The binder covers a mostly helical patch of its target, a DinB-like domain-containing protein from Chloroflexota. Hydrophobic side chains lie among charged ones along this surface, with short strands and a loop at one edge. The starting design, a 91-residue minibinder, meets it mainly through helix 2.

Target sequence: MEIIMSETTELAEKLKSEGEKMFAFFSGLAEEQWTSEVYTEGETWTLRNVLSHFVTSEKGLVKLFERIRTTGEGASEDFSIDRYNATQQQKMKDYTPAELLEQYKEVRANSIAWVSGLKEEELDIKGRHPFLGETMIRDMIKMLYIHHMNHYRDVKRAMK

Starting binder sequence: MERTLRRLRRVFAAIIEKAEEEDDPDFARAMLDLVQSRIEHGILRGPEVFARINRLLDELEEINRRGDGKARPELTRVRFRLARMRNPGEQ

The predicted pose of the binder on its target:
Amino acid sequence: MEIIMSETTELAEKLKSEGEKMFAFFSGLAEEQWTSEVYTEGETWTLRNVLSHFVTSEKGLVKLFERIRTTGEGASEDFSIDRYNATQQQKMKDYTPAELLEQYKEVRANSIAWVSGLKEEELDIKGRHPFLGETMIRDMIKMLYIHHMNHYRDVKRAMK
Amino acid sequence: MERTLRRLRRVFAAIIEKAEEEDDPDFARAMLDLVQSRIEHGILRGPEVFARINRLLDELEEINRRGDGKARPELTRVRFRLARMRNPGEQ
């Protein structure tokens, strides 16, 4: 039976399926693979750093999306993505891969719940996304999974 | 503007087809969906539309270079078409 789903349901299901693929990838890593280098220009990031980045960035973005939804206040123009990332990597430095995997699962579950609780018309609310600039909440939600997919391409390339 | 957007969608469809041949169809499809959404809702207009499309074309050109290089003439034509759409009075 074919049912026309709401857009919030479609976005939540996409977040779920992409999150499950990403969780399966990282949970399948051998212990020694967690220290494999993915980015080496500037600050070195390993596979562990990539997962911790997914955790902190998604958590921070969903907090921003809620602020946009309730107040309209988006990211400031002088927000530094690089500085935020460096700070978060330092904060997350002592978590084990197992702890990061559980945090990723919790963060994605929270994102899915947040999207599922939106009214359909709230997808049209606009605000400043730190990467996309001024856009709608629906686009910000899509960027949550696109962001991980983009890093995943670099991860796969580095592992070859 | 409607006709211009329809041409952009055909350009994107060609880009997605090439990305699917190069083993990255999920990312390219997700990116096209995002760009199409922003165009349809009036978020991407003028310079922003062309900036986003040029970045995607740069990515596809890199993928094409790593592969067999056969899509270079098509990518060049798309880039020229895009430049004309940015400045419709220029030839």
């Amino acid at each position: 039976m074919e049912i026309i789903m709401s857009e919030t349901t479609e976005l939540a299901e996409k977040l779920k399926s992409e999150g499950e693929k990403m969780f399966a990838f990282f949970s399948g890593l051998a212990e020694e693979q967690w220290t494999s280098e993915v980015y080496t220009e500037g600050e070195t990031w390993t596979l562990r750093n990539v997962l911790s980045h997914f955790v902190t960035s998604e958590k921070g973005l969903v907090k921003l999306f809620e602020r946009i939804r309730t107040t309209g206040e988006g990211a400031s123009e002088d927000f530094s993505i690089d500085r935020y990332n460096a700070t978060q990597q330092q904060k997350m430095k002592d978590y084990t891969p197992a702890e990061l995997l559980e945090q990723y699962k919790e963060v994605r579950a929270n994102s899915i719940a947040w999207v599922s609780g939106l009214k359909e018309e709230e997808l049209d609310i606009k605000g400043r996304h730190p990467f996309l600039g001024e856009t709608m909440i629906r686009d910000m939600i899509k960027m949550l999974y696109i962001h991980h997919m983009n890093h995943y391409r670099d991860v796969k390339r580095a592992m070859k | 503007m409607e006709r211009t957007l329809r041409r952009l969608r055909r350009v994107f469809a060609a880009i997605i087809e090439k990305a699917e041949e190069e083993d990255d169809p999920d990312f390219a499809r997700a990116m096209l969906d995002l760009v199409q959404s922003r165009i349809e809702h009036g978020i991407l207009r003028g310079p922003e539309v062309f900036a986003r499309i040029n970045r995607l074309l740069d990515e596809l050109e890199e993928i094409n270079r790593r592969g067999d290089g056969k899509a270079r003439p098509e990518l060049t034509r798309v880039r020229f078409r895009l430049a004309r759409m940015r400045n419709p009075g220029e030839q």

All structures and outcomes here are computed predictions, not laboratory measurements. Each trial is compared with the parent sequence, meaning the best design up to that point.

## Trial 1: D33N and H41L

With D33N and H41L, both in helix 2, predicted binding is much weaker. In the parent sequence, Asp33 forms a salt bridge with target Lys142, and His41 rests against target Met136 and Arg138. The variant cannot be placed reliably, so its contacts are unknown. Losing the charge or the imidazole ring could each matter, and neither mutation is kept.

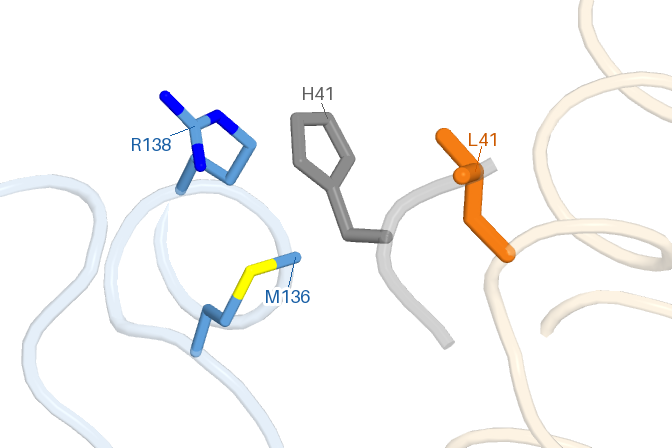
H41L near target Met136 and Arg138, with the variant overlaid on the earlier pose, the old side chain in gray, the new in orange and target residues in blue. Dashes in these pictures mark polar contacts in a single prediction; the text counts only contacts that most of the models share.

## Trial 2: H41W and I43M

Pairing H41W with I43M weakens predicted binding. Binder Ile43, in the loop after helix 2, normally nestles against target Lys126, Thr135 and Met136, next to the site of binder His41. No trustworthy pose emerges for the variant. A larger ring and a longer, more flexible chain may fit this corner poorly, though their effects cannot be separated.

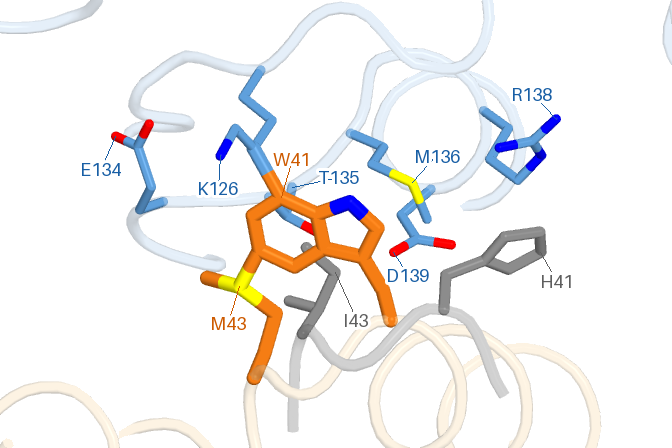
H41W and I43M with target Lys126, Thr135, Met136 and Arg138.

## Trial 3: R72Y and T76N

The helix 4 mutations R72Y and T76N make predicted binding stronger, and both are carried forward. Neither position holds a consistent contact with the target before or after the change, so the contacts do not explain the gain. Nor can it be assigned to either mutation alone.

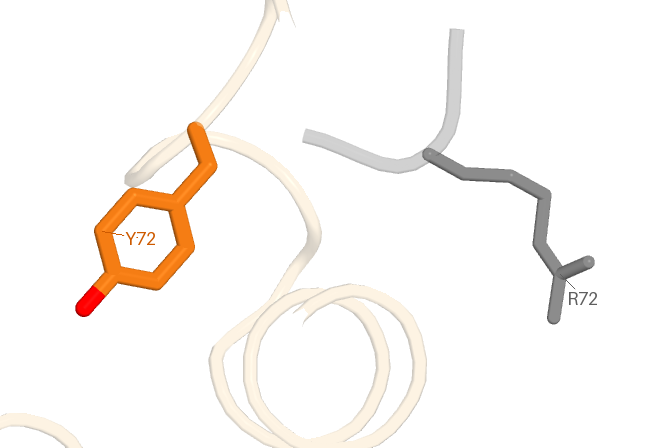
R72Y, with the old binder overlaid on the new pose and no target residue near enough to draw.

## Trial 4: R3K

R3K, in helix 1, leaves predicted binding about the same. Lysine preserves the salt bridge that arginine makes with target Glu77, suggesting that either positive side chain serves here. Binder Asp23 also picks up a salt bridge to target Arg153, without evident benefit. The parent sequence keeps Arg3.

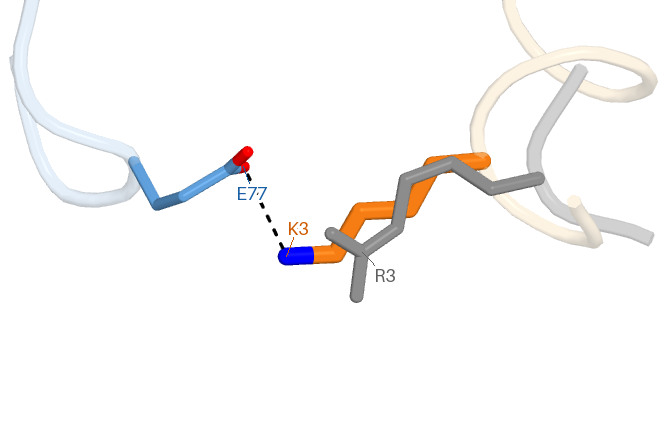
R3K beside target Glu77.

## Trial 5: P25R

Predicted binding is stronger with P25R, which joins the parent sequence. Neither residue at this helix 2 position steadily contacts the target, but the binder shifts. Its Asp23 gains salt bridges to target Lys21 and Lys156 and leans on target Tyr152, while its Arg38 loses contact with target Asp139 and a hydrogen bond to the target Leu132 backbone. Proline restricts the backbone, so replacing it may let the start of the helix settle more favorably.

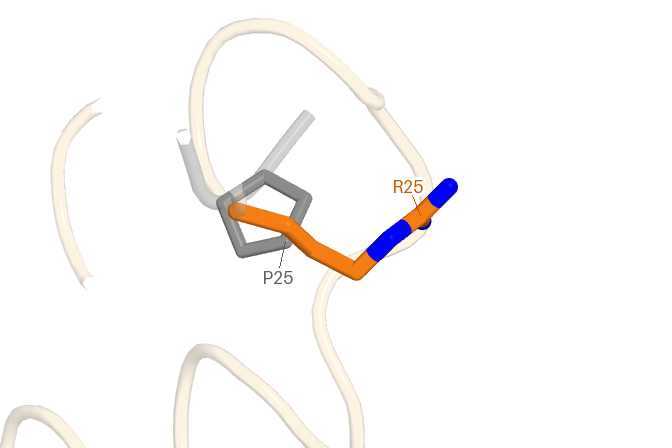
P25R, with no target residue close enough to show.

## Trial 6: D26L and S37V

Together, D26L and S37V in helix 2 give weaker predicted binding. Position 26 only grazes target Lys21 and Met149 with either side chain. Binder Ser37 hydrogen-bonds to target Asp139, whereas valine has no hydroxyl and merely brushes that area. The pose shifts, and binder His41 parts from target Arg138. The lost hydrogen bond is a plausible cause, although S37V is not tested alone.

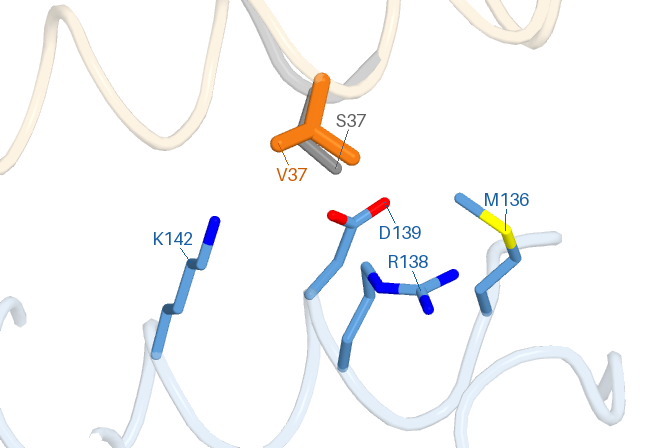
S37V among target Met136, Arg138, Asp139 and Lys142.

## Trial 7: M31I

M31I, also in helix 2, makes predicted binding much stronger and is carried forward. Methionine lies against target Ile146, which isoleucine hardly reaches, so the benefit is probably indirect. As the pose adjusts, binder Arg38 regains its packing and salt bridge with target Asp139, and binder Arg84 meets target Phe131. The shorter, branched side chain may allow the helices to seat better.

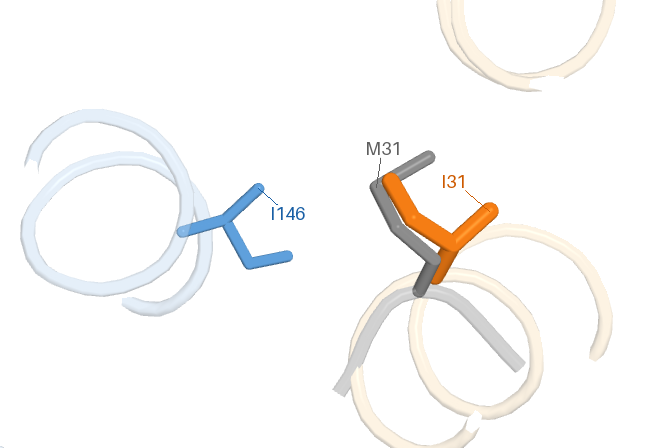
M31I next to target Ile146.

## Trial 8: D33E and Q36E

The helix 2 pair D33E and Q36E weakens predicted binding. Glu33 keeps the negative charge but loses the salt bridge to target Lys142, only skimming that residue and target Tyr145. Position 36 makes no lasting contact in either form. The salt bridge from binder Arg38 to target Asp139 also disappears. Length may matter as well as charge at position 33, though Q36E could contribute.

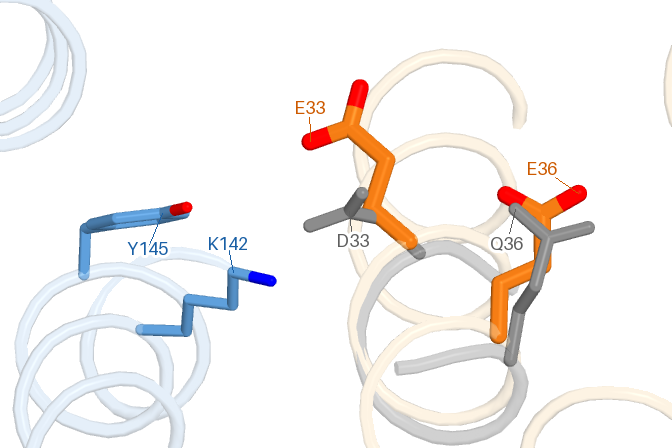
D33E and Q36E with target Lys142 and Tyr145.

## Trial 9: L56A

Predicted binding is far weaker after L56A in helix 3. Neither leucine nor alanine has a steady target contact here, yet the binder moves: its Arg38 separates from target Asp139, and its Ile43 from target Lys126. One reading is that leucine's bulk supports the binder's own fold and so positions the residues that do touch the target.

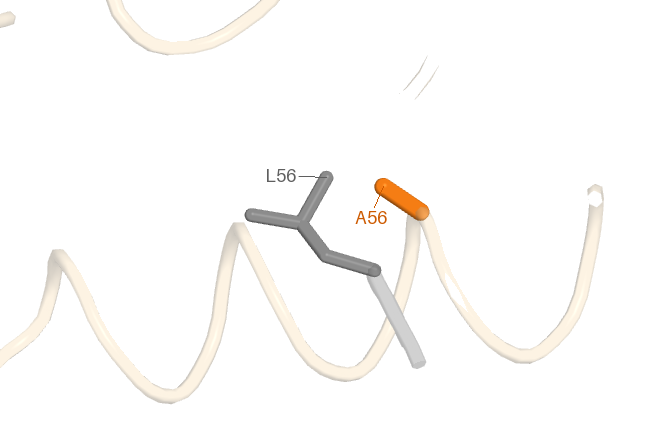
L56A, with the old binder superposed on the new pose and no target residue within drawing range.

## Trial 10: F27M

F27M in helix 2 results in weaker predicted binding. The phenylalanine ring sits against target Met149, Asn150 and Arg153. Methionine reaches the same residues and target Ile146 too, but binder Phe80 loses touch with target Phe131. A flat, rigid ring probably fills this site better than a flexible chain, even one with wider reach.

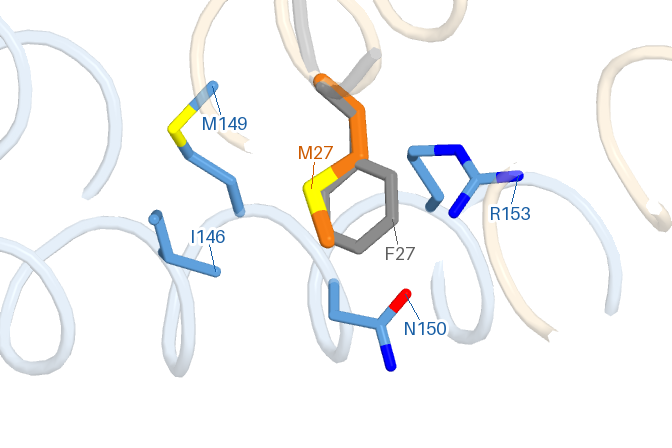
F27M against target Ile146, Met149, Asn150 and Arg153.

## Trial 11: L56A and F80M

When L56A is combined with F80M, predicted binding is weaker than for the parent sequence. Position 56 again has no stable target contact. Binder Phe80, on helix 4, lies against target Phe131 and Asn150, and methionine does not maintain those contacts. Still, the decline is smaller than with L56A alone, so this trial does not show that F80M is itself harmful.

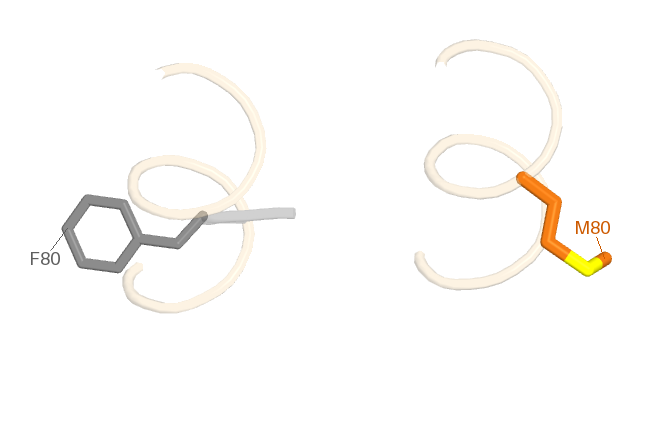
F80M, with the old binder laid over the new pose and no target residue near enough to appear.

## Trial 12: D24Q

D24Q, near the start of helix 2, leaves predicted binding much weaker. Binder Asp24 forms salt bridges with target Arg153 and Arg157, while neutral glutamine finds no steady partner. The pose shifts, and binder Phe80 comes away from target Phe131. A negative charge facing these arginines appears to anchor this end of the helix.

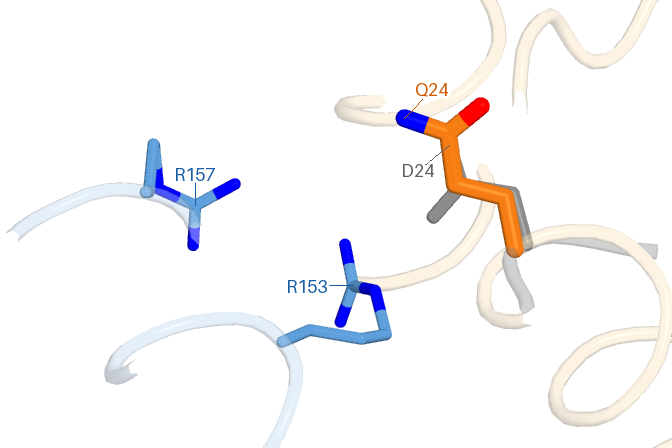
D24Q with target Arg153 and Arg157.

## Trial 13: F12H and Y72R

F12H in helix 1 and the reversion Y72R together weaken predicted binding. In the current parent sequence, Tyr72 hydrogen-bonds to target Arg153 and lies along both it and target Arg157. Arginine loses these contacts, plausibly through repulsion between like charges. Position 12 has no regular target contact either way, but a more polar residue there could disturb the fold, so the cause remains uncertain.

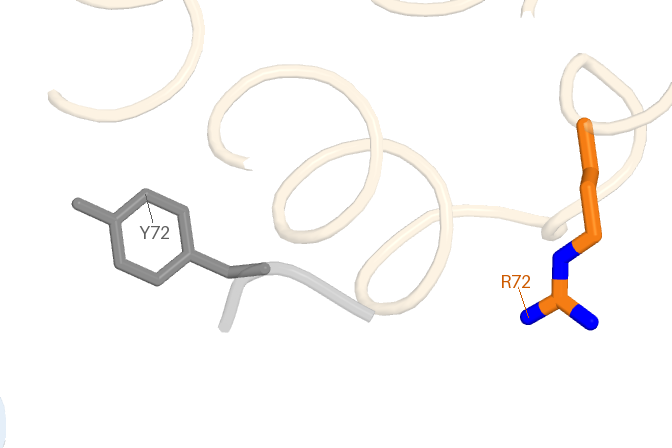
Y72R, with the old binder placed on the new pose and no target residue close enough to include.

## Trial 14: H41E

With H41E alone, predicted binding is far weaker. Binder His41 touches target Met136 and Arg138, and by now also hydrogen-bonds to the latter. Glutamate keeps only the methionine contact, and binder Phe80 and Arg84 both leave target Phe131. Although an acid might be expected to pair with arginine, no salt bridge forms. Histidine's compact ring and hydrogen bonding seem better suited, consistent with the leucine and tryptophan trials.

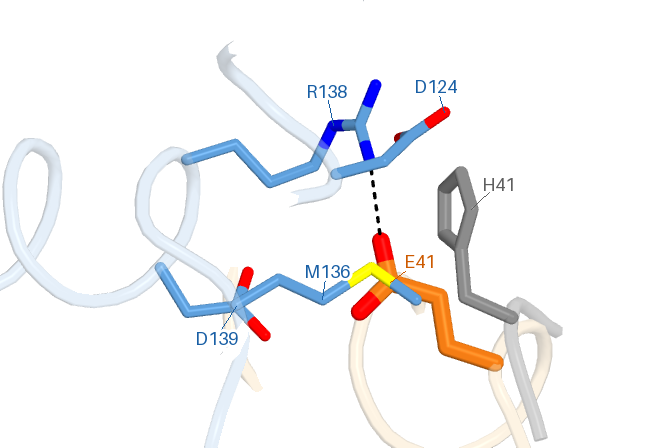
H41E near target Asp124, Met136, Arg138 and Asp139.

## Trial 15: L34Q

L34Q, in the middle of helix 2, gives weaker predicted binding. Leucine fits against target Asp139, Lys142 and Ile146. Glutamine adds a hydrogen bond to the target Asp139 backbone but loses the lysine contact, and binder Arg38 gives up its salt bridge to that aspartate. The new bond apparently fails to compensate for putting a polar amide in a largely nonpolar contact.

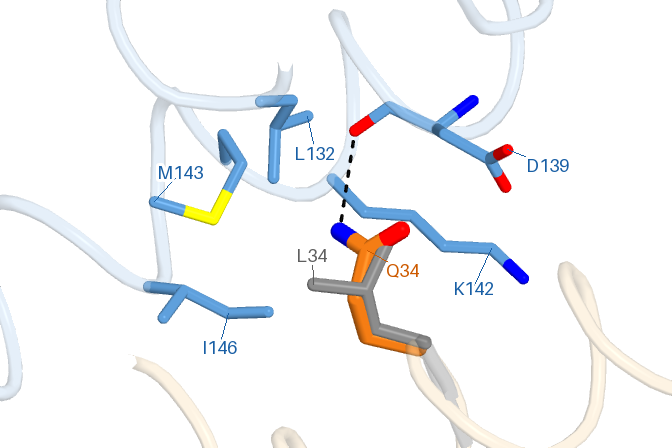
L34Q among target Leu132, Asp139, Lys142, Met143 and Ile146.

## Trial 16: I43N

The loop mutation I43N makes predicted binding weaker. Isoleucine sits snugly against target Lys126, Thr135 and Met136, where asparagine makes only glancing contact. The binder shifts, and its Arg38 again loses target Asp139. These strand residues likely favor a branched hydrophobic partner that can cover their nonpolar portions.

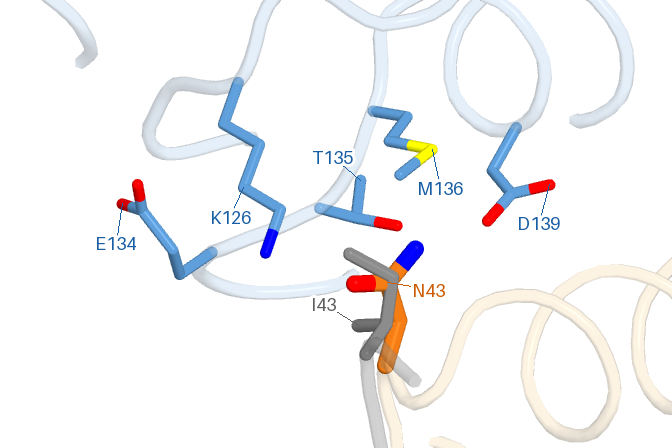
I43N beside target Lys126, Glu134, Thr135, Met136 and Asp139.

## The resulting design

The best design overall is the one from trial 7, carrying P25R, M31I, R72Y and T76N. Its predicted binding is much stronger than that of the starting design, and its interface is modelled with confidence.

Final binder sequence: MERTLRRLRRVFAAIIEKAEEEDDRDFARAILDLVQSRIEHGILRGPEVFARINRLLDELEEINRRGDGKAYPELNRVRFRLARMRNPGEQ

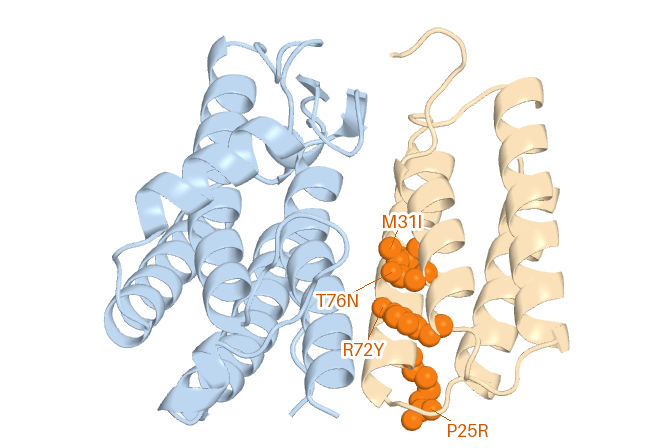
The whole final complex, with the target in pale blue, the binder in pale orange and side chains that differ from the start as orange spheres.

## What the target wants from a binder

The predictions favor a helix with a hydrophobic center and well-placed charges around it. Binder Phe27, Ala30 and Leu34 cover the region around target Ile146 and Met149, with an aromatic ring preferred at 27 and a nonpolar chain at 34. Acids suit the basic rim: binder Asp24 pairs with target Arg153 and Arg157, binder Asp23 with target Lys156, and binder Asp33 with target Lys142. Of these, only Asp24 is tested alone.

At the other end, the predictions favor histidine at binder position 41 and isoleucine at 43, both against target Met136. Binder Arg38 bridges to target Asp139, a contact often lost as predicted binding weakens, although trial 5 improves without it. On helix 4, Tyr72 meets target Arg153 and Arg157, Asn76 hydrogen-bonds to target Asn150, and Phe80 and Arg84 cover target Phe131, but their individual contributions are unresolved.

Positions with little direct contact matter too: the predictions prefer binder Arg25, Ile31 and Leu56, probably for how they shape and seat the helices. They argue against neutralizing Asp24, removing the ring at 27, placing polar amides at 34 or 43, introducing glutamate at 41, and trimming Leu56 to alanine.